Engineer: The target is 4a-hydroxytetrahydrobiopterin dehydratase from Pichiaceae.

Target sequence: MSKKLAIHEIEKLLAGLTEPSAVAPSPYLWRQIKDVDRNEALARRFKFKSFEDTWAFLTKVSLRSHLLGHHPKITTVYNVVDMELTTHDVSGLTTLDFKMASRFSRYAKDLGEKYD

Starting minibinder: GIYVEFEFPSKDEAKEIAKSLKEKYKSVKKEFEDEVDELTISVKLEELKDGGAKIKINIVLKTPDYILTLTGSASKSGSSKTATPDIEIKKEKQ

This is the structural model for those sequences.
């Protein structure tokens, strides 16, 4: 059962997503935001070297989301992907959101994401 | 839902992109092949009559309970600078 995370749990899990070597806030790191319904969400931008890498990333994300029954909001233009994760059923964040965020970070890293 | 918008390269580059995409999709197969009963990935290039091009992707993923079919395409008319993406996902219980 998915349970809404408390703010201190969110802070701890978010710290685990943003490697200690991260120096400054960046759209290319997971961050906490409020969605249109004032619910907590995770947001991140991904950038890839090519159209092909971007499509491969989106394919992995799409298939995984369907296998898990949980879907991010995705906006993409060529090689840039903006992603938001939230659990609408609890109007906030759950451990599933963080598990998916971690997995999608690995997909992007494996495909050679770039940001500068 | 998923919103996808692609800027498609020139028609002359479409053949190389389709080949490159097939190589990139090997990682997709590795990601899921041990979790599902079957995973089939097809990437096709179609040249359009107006001088444009379309790249089509078809993915069929089977589990004991259902079949997922992802059909994606991006096409560019001969007079356009951008590709028009179209993505459809179908889930069928088995």
């Amino acid at each position: 059962m998915s349970k809404k995370l408390a703010i201190h749990e969110i802070e701890k899990l978010l710290a685990g997503l943003t490697e200690p070597s991260a120096v400054a806030p960046s759209p290319y790191l997971w961050r906490q935001i409020k969605d249109v319904d004032r619910n907590e969400a995770l947001a991140r931008r991904f950038k890839f070297k090519s159209f092909e890498d971007t499509w491969a990333f989106l394919t992995k994300v799409s298939l995984r989301s369907h296998l898990l029954g949980h879907h991010p909001k995705i906006t993409t233009v060529y090689n840039v992907v903006d992603m938001e994760l939230t659990t609408h059923d609890v109007s906030g964040l759950t451990t599933l959101d963080f598990k998916m965020a971690s997995r999608f970070s690995r997909y992007a890293k494996d495909l050679g994401e770039k940001y500068d | 839902g998923i919103y996808v918008e692609f800027e498609f390269p020139s028609k002359d580059e479409a053949k190389e992109i389709a080949k490159s995409l097939k190589e990139k999709y090997k990682s997709v197969k590795k990601e899921f092949e041990d979790e599902v009963d079957e995973l089939t990935i097809s990437v096709k290039l179609e040249e359009l009559k107006d001088g444009g091009a379309k790249i089509k992707i078809n993915i069929v993923l089977k589990t004991p309970d259902y079949i997922l079919t992802l059909t994606g395409s991006a096409s560019k008319s001969g007079s356009s600078k951008t590709a028009t993406p179209d993505i459809e996902i179908k889930k069928e219980k088995q």

All structures and binding effects here are computed, not measured.

Do the binder edits I17→E, L61→F and A74→I improve binding, or are they a liability?

Analyst: They're a predicted liability, so the starting design remains the parent, the best so far. Binder I17 rests against target F51 and E52, and glutamate there probably repels E52. Binder F61 keeps the leucine's contacts, while binder E5 loses its backbone hydrogen bonds to target T76 and Y78.

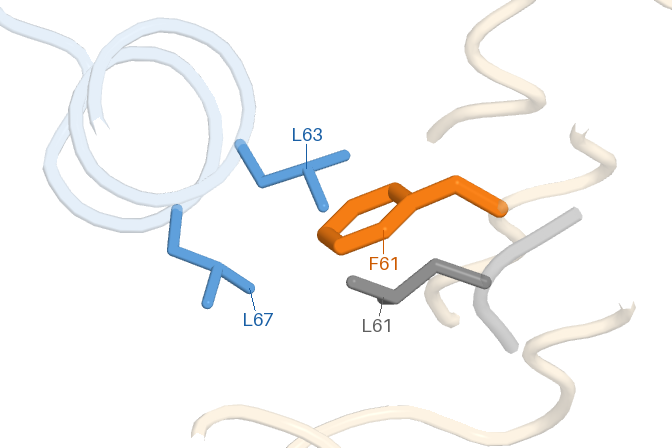
Binder L61→F with target L63 and L67, showing the old side chain gray, the new one orange and target residues blue. In every panel, a dashed line is a polar contact in that particular model; a bond that most other predictions lack is treated as absent in the text.

Engineer: Do K24→P, E31→Q and I55→E bring about stronger binding than the parent's?

Analyst: No, predicted binding weakens sharply, and the binder cannot be placed reliably. In the parent, binder K24 forms a salt bridge with target D53, and binder E31 with target R64, R103 and R106. Both charges go, and proline may also disrupt the helix.

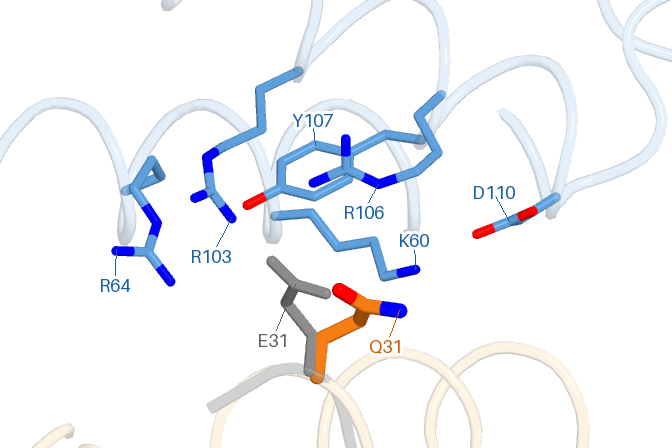
Binder E31→Q with target R64, R103, R106 and Y107.

Engineer: Is this binder improved by F6→V, P9→D and E31→G?

Analyst: It appears not; modelled binding worsens and the binder shifts position. Binder V6 reaches target F51 but no longer W55, and glycine has no side chain to offer the target's arginines. Either loss could matter.

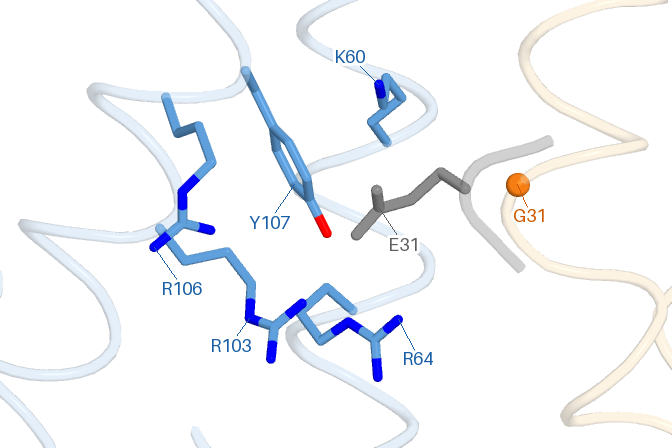
Binder E31→G with target R64, R103, R106 and Y107.

Engineer: Would you expect I17→T, Y25→F and I59→V to help this binder engage the target?

Analyst: No, predicted engagement seems unaffected, and the parent stays. Binder F25 trades the tyrosine's hydrogen bond to target T59 for contact with W55, while binder T17 lets go of target F51. Gains and losses may cancel.

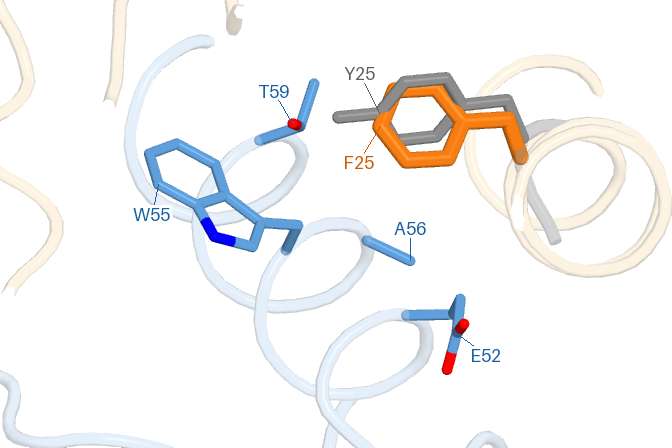
Binder Y25→F with target W55, A56 and T59.

Engineer: Do E31→A, L68→I and S73→D improve binding, or are they a liability?

Analyst: They're a liability, by prediction. Binder A31 gives up the salt bridges and a hydrogen bond to target Y107, which seems the likeliest cause. Binder I68 still meets target H66 and L67, and binder S73 has only a glancing contact to lose.

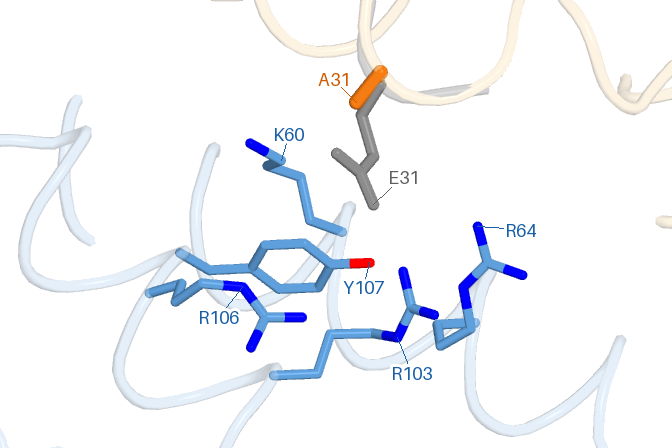
Binder E31→A with target K60, R64 and Y107.

Engineer: Do Y25→F, S73→T and S75→T make binding stronger than the parent's?

Analyst: Yes, stronger binding is predicted, and this becomes the parent. Binder F25 again adds target W55, a suitable partner for a nonpolar ring, while the threonines have little contact with the target. Since Y25→F also appears in a neutral step, its companions seem to matter.

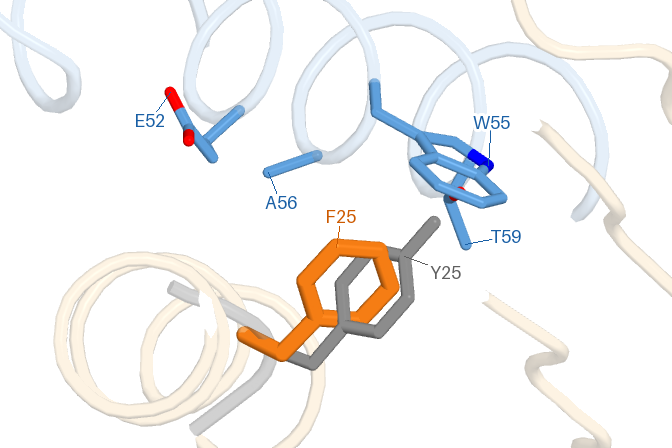
Binder Y25→F with target E52, W55, A56 and T59.

Engineer: Is the binder improved by F32→V, Y66→L and A83→T?

Analyst: It appears not; computed binding worsens greatly. Binder F32 spans target K60, L63, R64 and L67, whereas valine reaches only the leucines. Binder positions 66 and 83 also lose target L67 and F51, respectively, so thinner packing is a plausible cause.

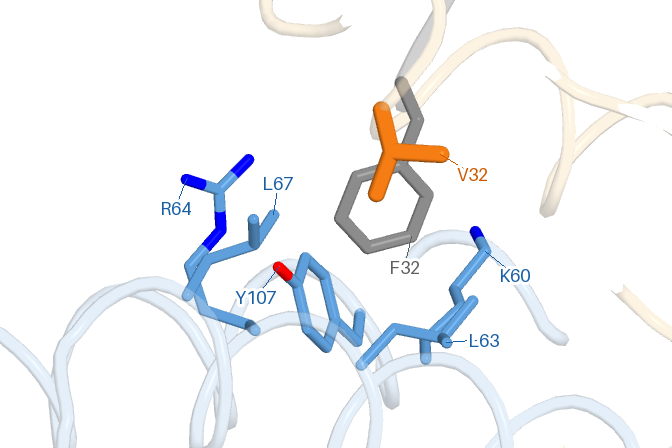
Binder F32→V with target K60, L63, R64 and L67.

Engineer: Would you expect T82→S, A83→W and P85→L to help engagement?

Analyst: No, it seems unaffected in the prediction, so these edits are dropped. Binder S82 and W83 make no lasting target contact, and binder L85 meets target W55 as proline does. New contacts from binder F6 and F8 to target F51 may offset the losses.

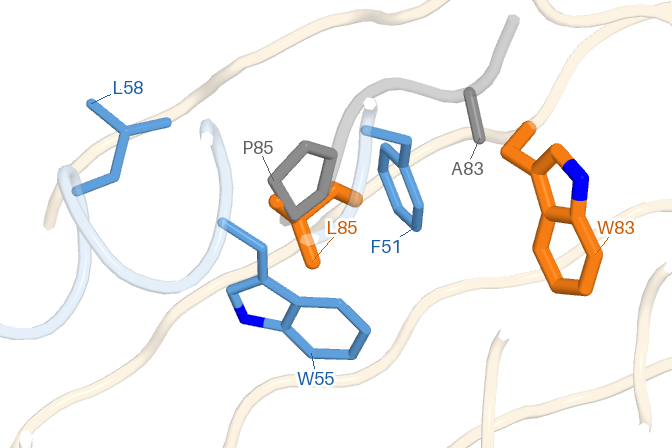
Binder P85→L and A83→W with target F51, W55 and L58.

Engineer: Do L68→I, E88→D and I89→V improve binding, or are they a liability?

Analyst: They improve predicted binding and are carried forward. Binder I68 and V89 stay against target H66 but leave L63, and binder T84 gains a hydrogen bond to the backbone of target Y78. These contacts don't clearly explain the gain.

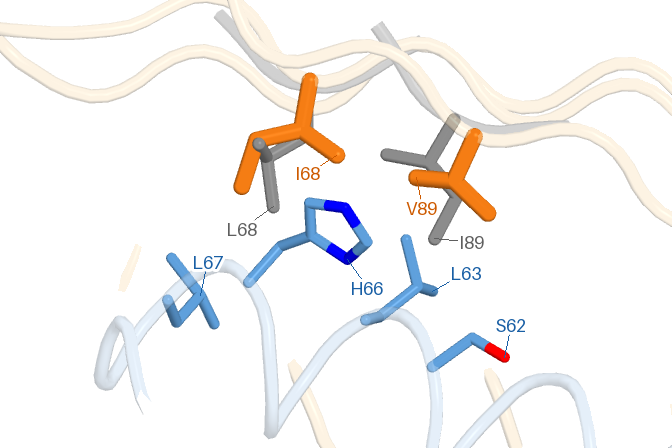
Binder L68→I and I89→V with target S62, L63, H66 and L67.

Engineer: Do L21→A, E31→W and E35→V bring about stronger binding than this parent's?

Analyst: No, modelled binding weakens drastically, with no dependable bound arrangement. The parent's E31 and E35 both pair with target R64, and uncharged replacements cannot form those salt bridges. Shortening binder L21 may also cost its packing against target E52.

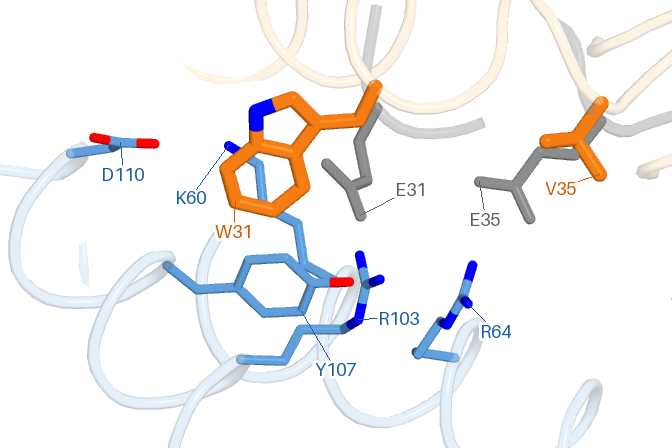
Binder E31→W and E35→V with target R64, R103 and Y107.

Engineer: Is the binder improved by V28→F, T63→S and K91→I?

Analyst: It appears not; predicted binding is much worse. Binder F28 reaches target L63 too, but hydrogen bonds vanish from binder S27 to target K60 and from binder position 91 to the backbone of target H66. The ring may be too bulky between the helices.

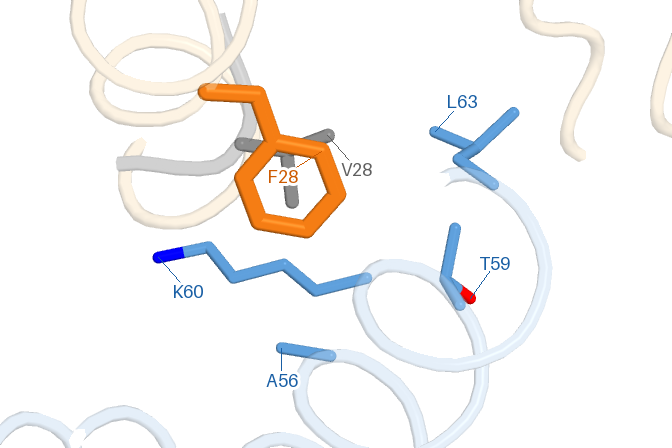
Binder V28→F with target T59, K60 and L63.

Engineer: Would you expect S27→D, F32→Q and I55→F to help the binder engage?

Analyst: No, they're expected to hinder it severely, leaving its placement uncertain. Polar glutamine is probably a poor substitute for the ring covering target L63 and L67. The other edits alter partners of target K60, F51 and W55, so the blame can't be assigned.

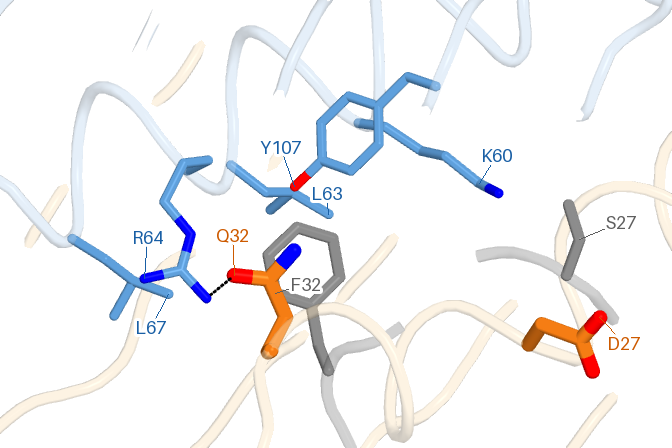
Binder F32→Q and S27→D with target K60, L63, R64 and L67.

Engineer: Do I57→Y, A83→L and P85→M improve binding, or are they a liability?

Analyst: They're a large predicted liability. Binder Y57 adds hydrogen bonds to target W55 and T59, yet binder F25 loses target T59 and binder I55 loses target W55. Although the other edited positions keep their partners, the larger side chains may crowd this patch.

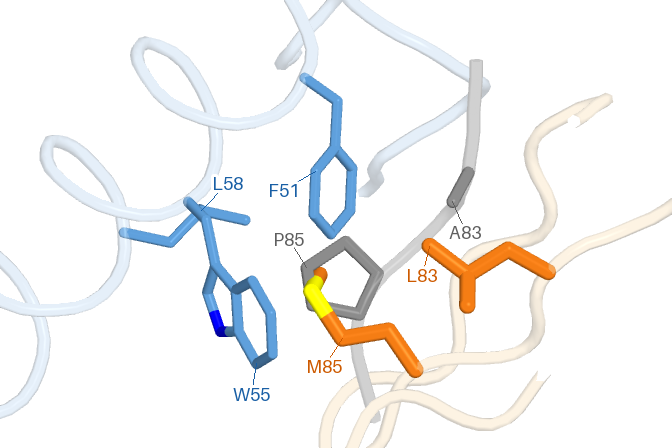
Binder P85→M and A83→L with target F51, W55 and L58.

Engineer: Do S27→K, V28→L and F32→L give stronger binding than the parent's?

Analyst: No, computed binding weakens greatly, and the binder sits differently. Binder K27 loses the serine's hydrogen bond to target K60, binder L28 leaves target T59, and binder L32 only grazes target R64 and L67. Shape seems to count here as well as hydrophobicity.

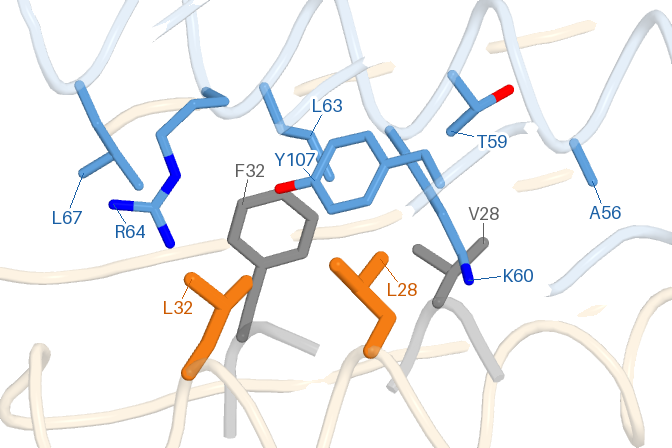
Binder F32→L and V28→L with target T59, K60, R64 and L67.

Engineer: Is the binder improved by V4→S, I17→L and P85→F?

Analyst: It appears so; predicted binding improves, making this the parent. Binder F85 extends beyond target W55 to F51, L58 and T76, plausibly filling a largely hydrophobic hollow. Binder S4 adds a hydrogen bond to the backbone of target T76, and binder L17 keeps the isoleucine's contacts. The credit may be shared.

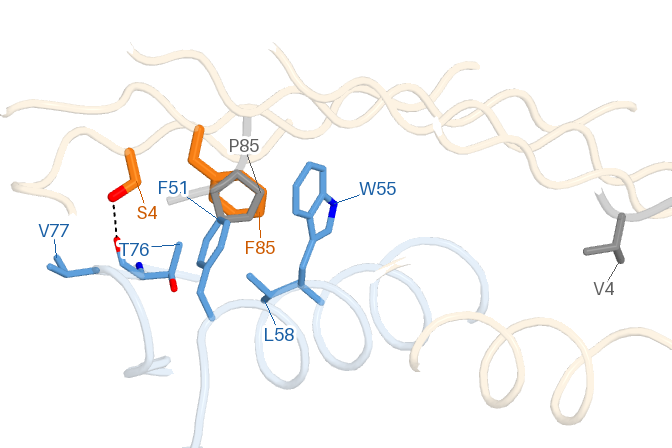
Binder P85→F and V4→S with target F51, W55, L58 and T76.

Engineer: Would you expect F8→M, L61→S and F85→Q to help it engage the target?

Analyst: No, they're predicted to hinder it badly. Binder Q85 retains only target F51, binder M8 loses target F51 and Y78, and binder S61 merely brushes target L63. Both hydrophobic patches probably end up less well covered.

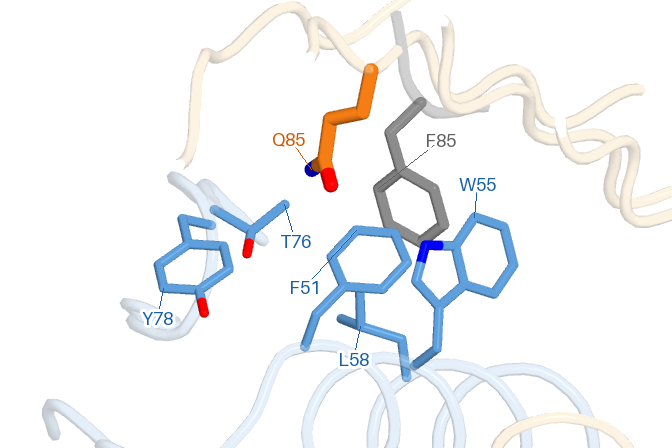
Binder F85→Q with target F51, W55, L58 and T76.

Engineer: Do F25→L, E31→M and I59→L improve binding, or are they a liability?

Analyst: They're a liability in the prediction. Binder M31 lies against target K60 and Y107 but cannot form salt bridges. Binder L25 loses target W55 and scarcely reaches A56 and T59. Both may contribute, while binder L59 keeps its contact with target L63.

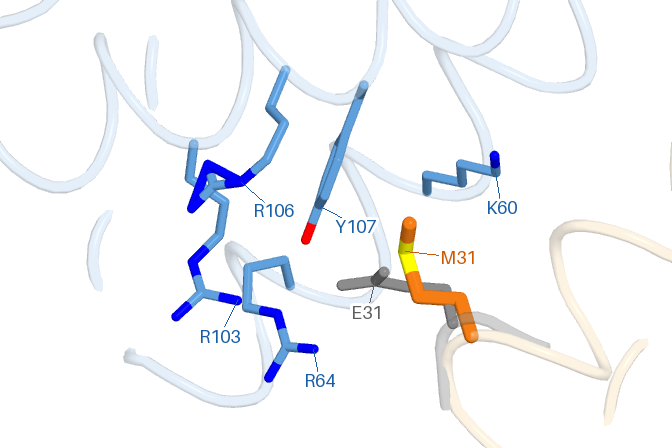
Binder E31→M with target K60, R64, R103, R106 and Y107.

Engineer: Do V28→A, I68→K and K91→R bring about stronger binding than the parent's?

Analyst: No, predicted binding weakens sharply. Binder A28 loses target A56 and T59, and binder R91 no longer holds target H66. Binder K68 hydrogen-bonds to that histidine but gives up target L67, and the new bond apparently cannot make up for the losses.

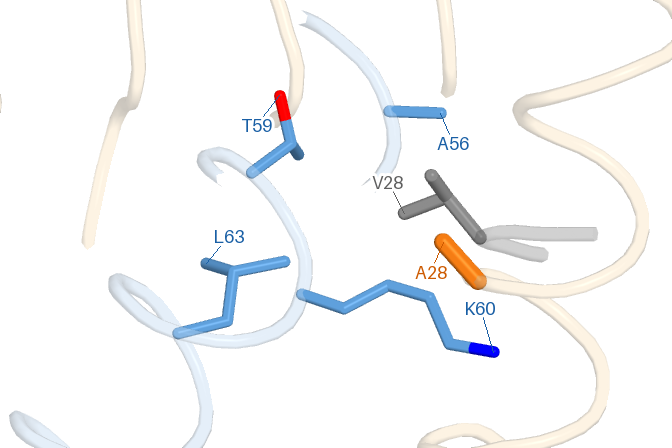
Binder V28→A with target A56, T59 and K60.

Engineer: Which design is best overall?

Analyst: The one carrying V4→S, I17→L, Y25→F, L68→I, S73→T, S75→T, P85→F, E88→D and I89→V. It is predicted to bind far better than the start, with a confidently modelled interface.

Final sequence: GIYSEFEFPSKDEAKELAKSLKEKFKSVKKEFEDEVDELTISVKLEELKDGGAKIKINIVLKTPDYIITLTGTATKSGSSKTATFDIDVKKEKQ

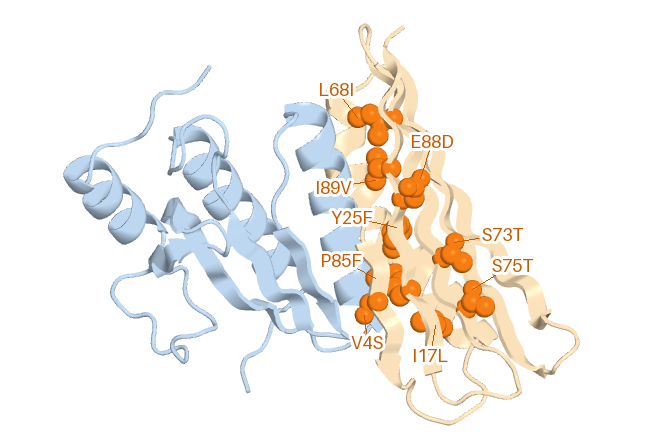
The whole final complex, with the target pale blue, the binder pale orange and side chains that differ from the start as orange spheres.

Engineer: What does this target want from a binder?

Analyst: The edits come in groups, so each position's role is an inference. The predictions favor hydrophobic cover over two patches. Around target F51, W55 and L58, that means phenylalanines at binder positions 6, 8, 25 and 85, supported by aliphatic residues at 17, 21, 55 and 57. Around target L63 and L67, it means binder F32, L61 and I68, with a compact valine nearby at 28.

They also favor glutamates at binder positions 31 and 35 facing the target's arginines, binder K24 opposite target D53, and hydrogen bonds from binder S4, S27 and K91.

They disfavor removing the charge at binder position 31, replacing the ring at 32 with something smaller or polar, resizing 28, or putting an acid at 17 beside target E52. Polar replacements at binder positions 57, 61, 68 and 85 also accompany large predicted losses, even when they add a hydrogen bond.